# Redesigning a minibinder against Ralstonia immunity protein 26

Target, immunity protein 26 of a Ralstonia polymorphic toxin system: MSSHTYKEGDVFFVPLGGGECALGVVARANRKKGIVVGYLFKGFPENAPDYTTLDLAADCIVKILRFEDLALTKGNLPIVFHLKDWHAEEWPIPKFVREDPFTKRACFVSYADDDPSIELGEEPFAGNPMDYPKAGLAGAGFVEKLLAKLPT

Starting binder, 64 residues: MKKLYRVRIYDKDNEMMEGIAEQLDDDLLEVALPDGSTYLMSADDIDQPEFLNKAGLRVKIIEE

In silico complex, binder last:
Amino acid sequence: MSSHTYKEGDVFFVPLGGGECALGVVARANRKKGIVVGYLFKGFPENAPDYTTLDLAADCIVKILRFEDLALTKGNLPIVFHLKDWHAEEWPIPKFVREDPFTKRACFVSYADDDPSIELGEEPFAGNPMDYPKAGLAGAGFVEKLLAKLPT
Amino acid sequence: MKKLYRVRIYDKDNEMMEGIAEQLDDDLLEVALPDGSTYLMSADDIDQPEFLNKAGLRVKIIEE
Repeated sequence: MSSHTYKEGDVFFVPLGGGECALGVVARANRKKGIVVGYLFKGFPENAPDYTTLDLAADCIVKILRFEDLALTKGNLPIVFHLKDWHAEEWPIPKFVREDPFTKRACFVSYADDDPSIELGEEPFAGNPMDYPKAGLAGAGFVEKLLAKLPT
Repeated sequence: MKKLYRVRIYDKDNEMMEGIAEQLDDDLLEVALPDGSTYLMSADDIDQPEFLNKAGLRVKIIEE
């Protein structure tokens, strides 16, 4: 019924329970298709006095995820502030990795830098799959459950 | 040992496709669609009678 807005550079709150939360940055968005790439940061107190003083640097990222915006538009991931001096190029979209469920063969997956709804293609994988975000589209509620399982 | 499930996937037009779901955790799934793309979902969303996601997908497990 009600719909909440968001834009690139917004920081959203992810409730985890137990007095902790995560924060996410909307790094890319296609609002018409309802698809977002978010940088996710975990381990913050739920009642932190000023989220704007937190260092949301690349070294603090726990996950990068391509997900549908339903939790944002329903207000389950409320926007808490907008990053000062937002520059999308400071938040690059990496290659993602997809594994075949049977063979476990992996490939790199690229998404368009200016449109997270567009998959550009696959490339041969080389490296450690743990160094890359998981490809695909995460449904509503996946972000919260994933982050709640990560160690603090 | 990760568990695999055969699934039926319905889009917003109720067009059906078949896919494979891999269990990532006790309540998280990765669903591979026929076109090679993947949908990451909570197990709680399996067999939902409504289209609740923005992708318009509803996923049911097939037991055969």

The site centred on a target loop, K134 to G141, which paired backbone to backbone with the binder's fourth strand. The following helix offered hydrophobic F142 and L146 beside positively charged K145 and K149. Target residues R98, P101, F102 and K104 formed another patch, and acidic E68 and D69 met a binder loop.

All structures and binding effects here were computed, not measured in a laboratory. Each variant was built on the best design so far, the current lead. Mutations always refer to the binder, and residues numbered above 64 belong to the target.

## D27T, L28I, D44E and K54L

Our model estimated that these mutations diminished binding. T27 lost the salt bridges to K145 and K149, I28 no longer packed against those lysines, and L54 gave up the salt bridge to D69. A new bridge from E44 to K149 apparently did not compensate.

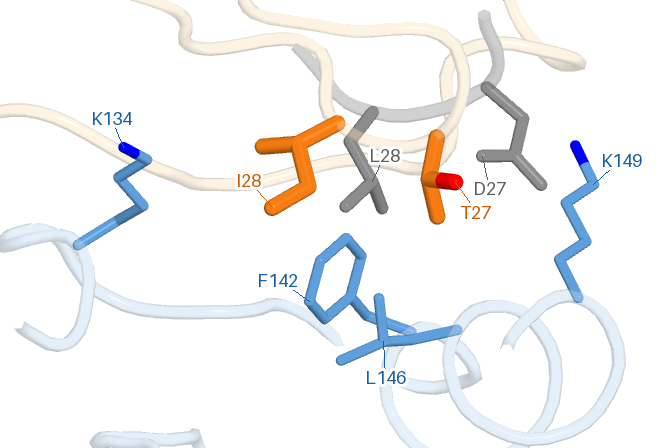
L28I and D27T near target F142, L146 and K149, with the old binder laid onto the new pose (old side chains gray, new orange, target blue). Throughout, dashed lines are the polar contacts of just the one model drawn; the text counts only contacts that most of the models share.

## Y39D, L40A, L52T and K54E

This variant seemed, in the prediction, to bind far less strongly than the current lead. It had no reliable pose, so explanations are inferences. Alanine would remove most of L40's packing against the target loop and F142, while D39 and E54 would bring negative charge toward E68 and D69.

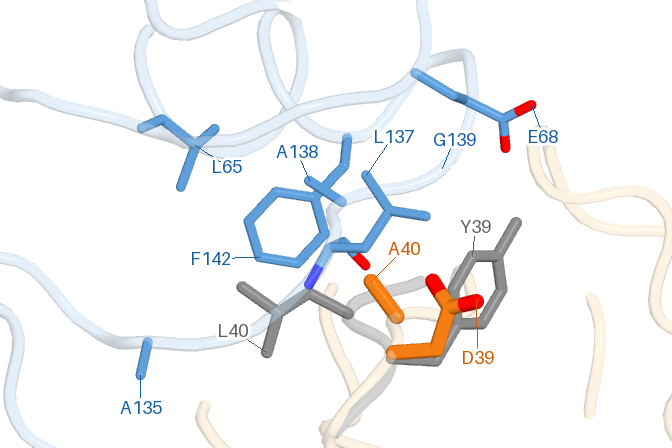
L40A and Y39D near target E68, L137 and F142, with the variant laid onto the earlier design's pose.

## A32F

Within the binder, A32F increased predicted affinity. On the third strand, alanine had only grazed P101, whereas phenylalanine packed against it. Aromatic rings sit well on proline rings, which probably explains the gain. This variant became the current lead.

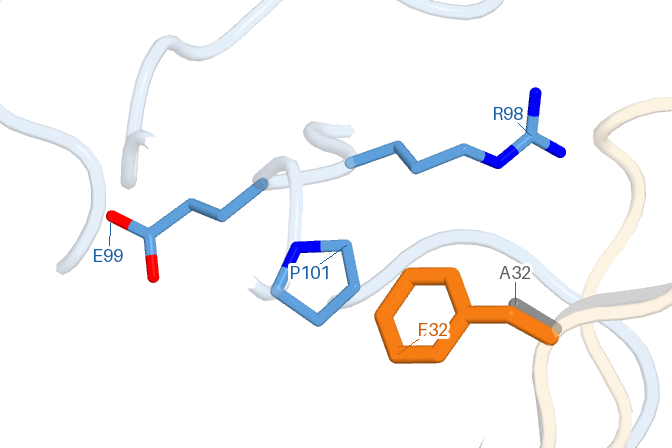
A32F beside target R98, E99 and P101.

## E30F, Y39P, L40A and N53S

The model estimated that this set greatly diminished binding. No dependable pose emerged. L40 was again truncated, and phenylalanine could not replace E30's salt bridge to K134. Proline, lacking a backbone NH, may also have distorted the strand that paired with the target.

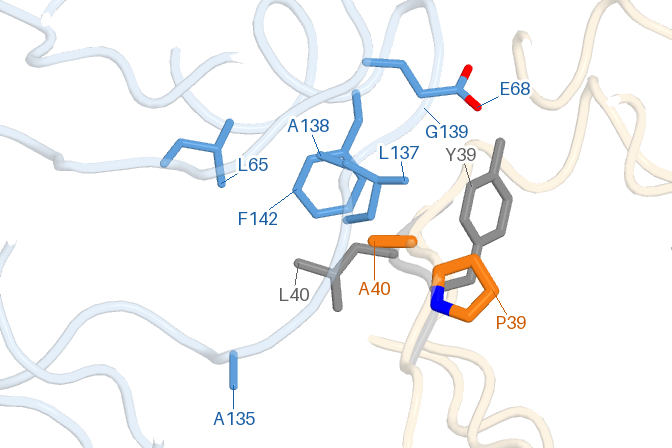
L40A and Y39P near target E68, L137 and F142.

## E22D

The E22D variant was predicted to bind about as strongly as the current lead, and was not kept. The shorter acid on the second strand lost its salt bridge to K104 and rested against P101 instead, suggesting that this bridge was dispensable.

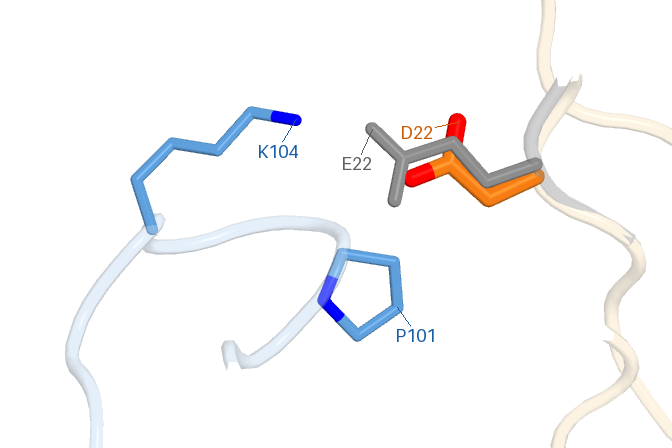
E22D beside target P101 and K104.

## I20V, T38S, D44S and D45N

Together, these changes left predicted affinity about the same and were not adopted. V20 still packed against F102. S38 lost threonine's contacts with R98 and A135 but kept the backbone pairing with L137. S44 replaced a salt bridge to K145 with a hydrogen bond, while binder F51 gained contacts with G139 and A140.

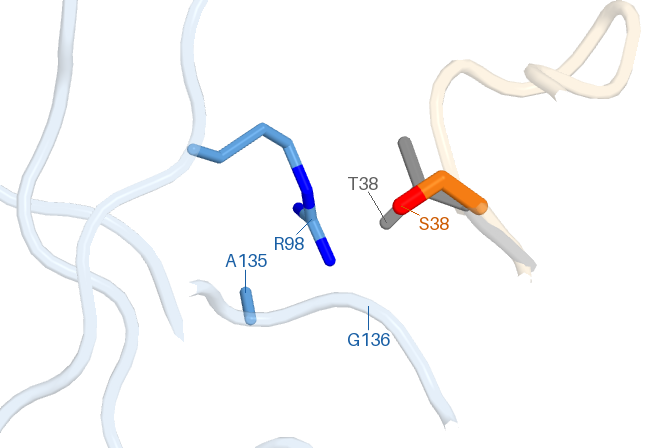
T38S beside target R98, A135 and G136.

## E22A, L28M, T38I and D44S

Our model estimated that this combination weakened binding. M28 no longer packed against K145, and I38 lost the hydrogen bond to A135. Salt bridges disappeared from binder positions 22, 27, 30 and 44, so the cost may have been cumulative.

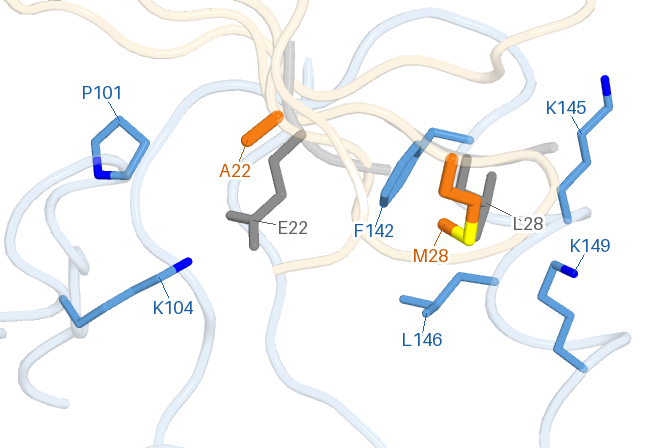
L28M and E22A with target P101, K104, F142, K145, L146 and K149.

## I20V, S42L, E50N and A55Q

This variant appeared, by computation, to bind more strongly, and it became the current lead. On the fourth strand, L42 exchanged serine's hydrogen bond to K145 for packing against G141 and K145. Q55 packed against L137, V20 kept F102, and N50 made no stable contact. Added packing plausibly helped, though no mutation was isolated.

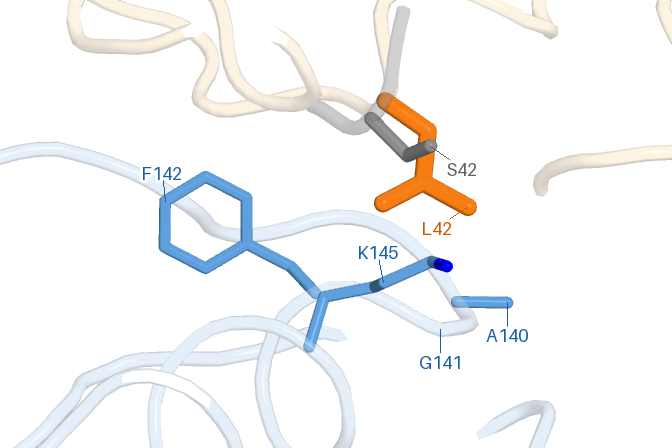
S42L beside target A140, G141, F142 and K145.

## L4A, M41D, F51I and K54L

These changes sharply decreased predicted affinity. A4 kept F102 but lost P101, and L54 again lost the salt bridge to D69, along with the backbone hydrogen bond to E68. Positions 41 and 51 had little target contact, so replacing their hydrophobic side chains may instead have disturbed the binder's fold.

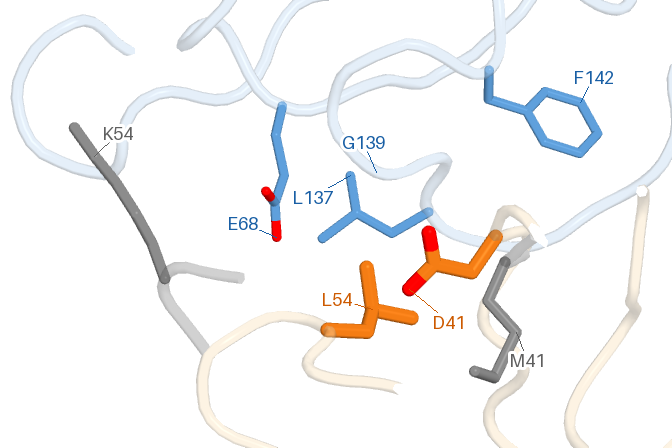
K54L and M41D near target E68, L137 and F142, with the old binder laid onto the new pose.

## E22R, D25H, Y39F and L42N

The model estimated that these mutations greatly reduced binding, and it found no convincing pose. R22 would put positive charge near K104, H25 would remove an acid near K149, and N42 would replace leucine's packing with a polar group. Their shares could not be separated.

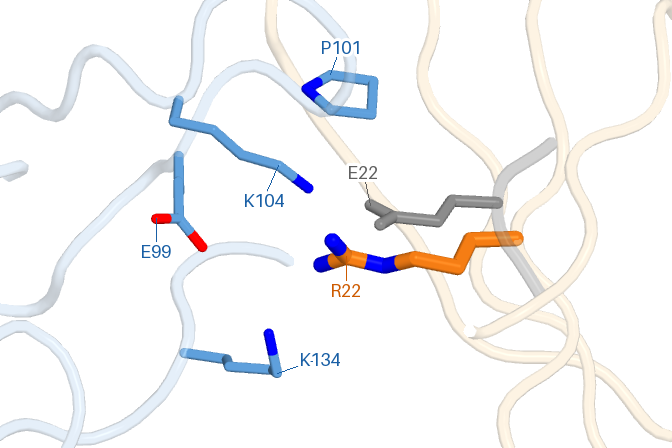
E22R with target E99, P101, K104 and K134.

## D45N

The D45N variant was expected to bind about as well as the current lead, which stayed in place. Both side chains only brushed A140, so this loop charge probably contributed little.

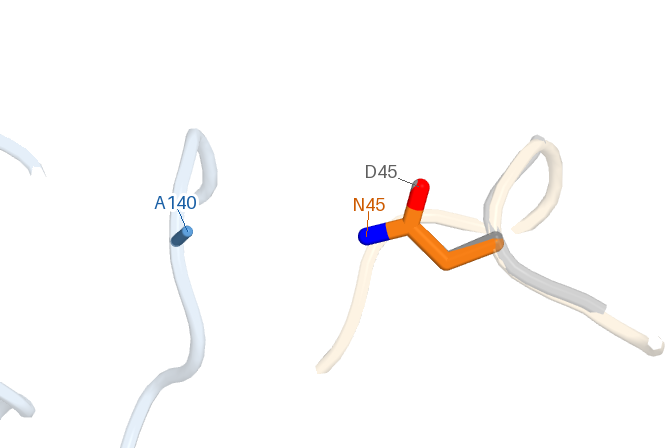
D45N beside target A140.

## L28Y

Within the binder, L28Y decreased predicted affinity. Tyrosine retained leucine's packing against F142, K145, L146 and K149, and added hydrogen bonds to the helix backbone. The contacts do not explain the loss. Since isoleucine and methionine also appeared in weaker variants, leucine's particular shape may suit this spot.

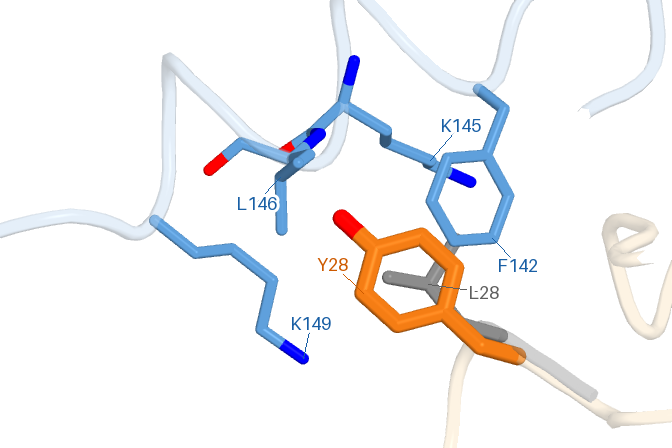
L28Y against target F142, K145, L146 and K149.

## L4V, E30W, F32E and L42M

Our model estimated that this set strongly diminished binding. W30 spread across R98, E99, P101 and K134 but gave up the salt bridge to K134. E32 surrendered the aromatic packing on P101 that had helped earlier, a likely contributor. V4 and M42 kept their predecessors' partners.

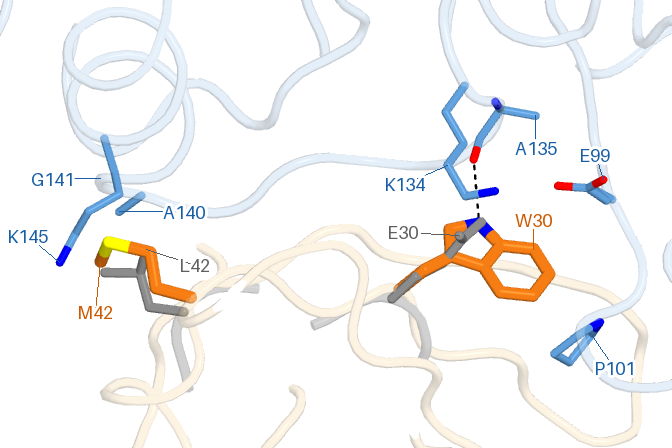
L42M and E30W with target P101, K134, G141 and K145.

## Q23E

The Q23E variant seemed to match the current lead in predicted binding and was not retained. Neither side chain on the second strand held a steady target contact. Nearby binder residues D26 and D27 gained salt bridges, without evident benefit.

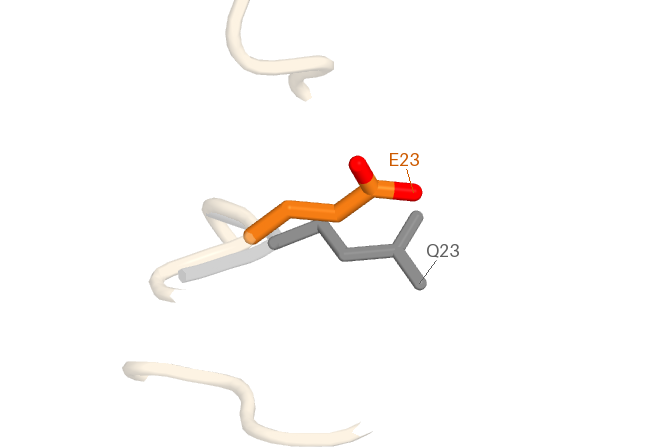
Q23E, with no target residue close enough to be drawn.

## K2S, T38S, Y39L and K60E

These changes increased predicted affinity, giving a new current lead. Surprisingly, L39 lost tyrosine's hydrogen bond to E68 and most of its packing, while S38 kept only the backbone pairing with L137. However, L40 gained G136 and L42 gained F142, so the strand may have settled more snugly. Removing two lysines might also suit this lysine-rich site, although neither had made steady contact.

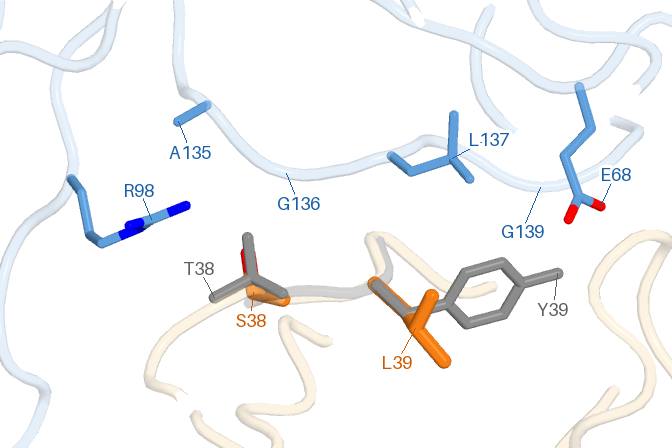
T38S and Y39L with target E68, R98, G136, L137 and G139.

## L24M, D27E, L29M and K54R

The model estimated that these mutations did not appreciably change binding, and they were not kept. Each preserved its chemical character. E27 still bridged K145 and K149, and M24 added packing against F142. R54 kept the salt bridge to D69 and reached the backbone of the target's R31 and K32, while binder Q55 lost its hydrogen bonds to E68.

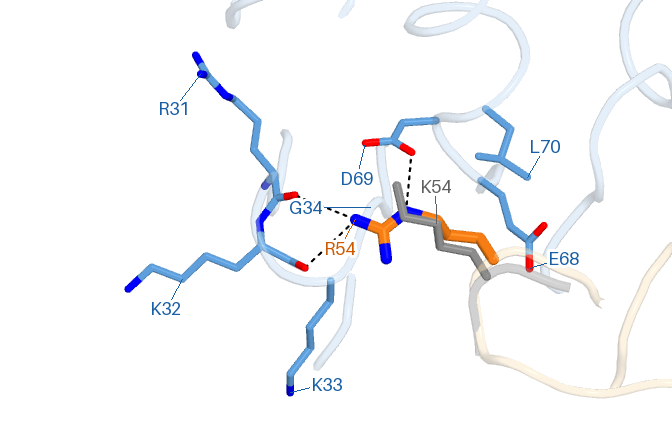
K54R near target R31, K32, G34, E68 and D69.

## The final design and what the target wants

The best design carried K2S, I20V, A32F, T38S, Y39L, S42L, E50N, A55Q and K60E, and was predicted to bind far more strongly than the start.

Final sequence: MSKLYRVRIYDKDNEMMEGVAEQLDDDLLEVFLPDGSSLLMLADDIDQPNFLNKQGLRVEIIEE

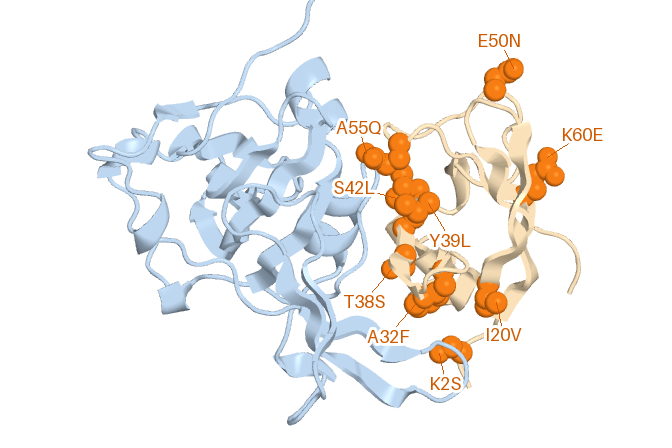
The final complex, target pale blue and binder pale orange, with side chains that differ from the start as orange spheres.

The predictions favor a binder strand paired with the backbone of target L137 and G139, carrying leucines at 40 and 42 to cover the loop and the start of the helix. Serine sufficed at 38, and 39 did not need tyrosine. They also favor leucine at 28 against F142 and L146, phenylalanine at 32 against P101, and aliphatic side chains at 4 and 20 against F102.

Around this core, the favored charges complement the target: acids at 25 to 27 for K145 and K149, glutamate at 30 for K134, and lysine or arginine at 54 for D69. Tyrosine at 28 is best avoided. So, on evidence from combined mutations only, are alanine at 40, proline or aspartate at 39, bulky aromatics at 30, glutamate at 32, arginine at 22 and loss of the positive charge at 54. Extra contacts alone did not guarantee better predicted binding.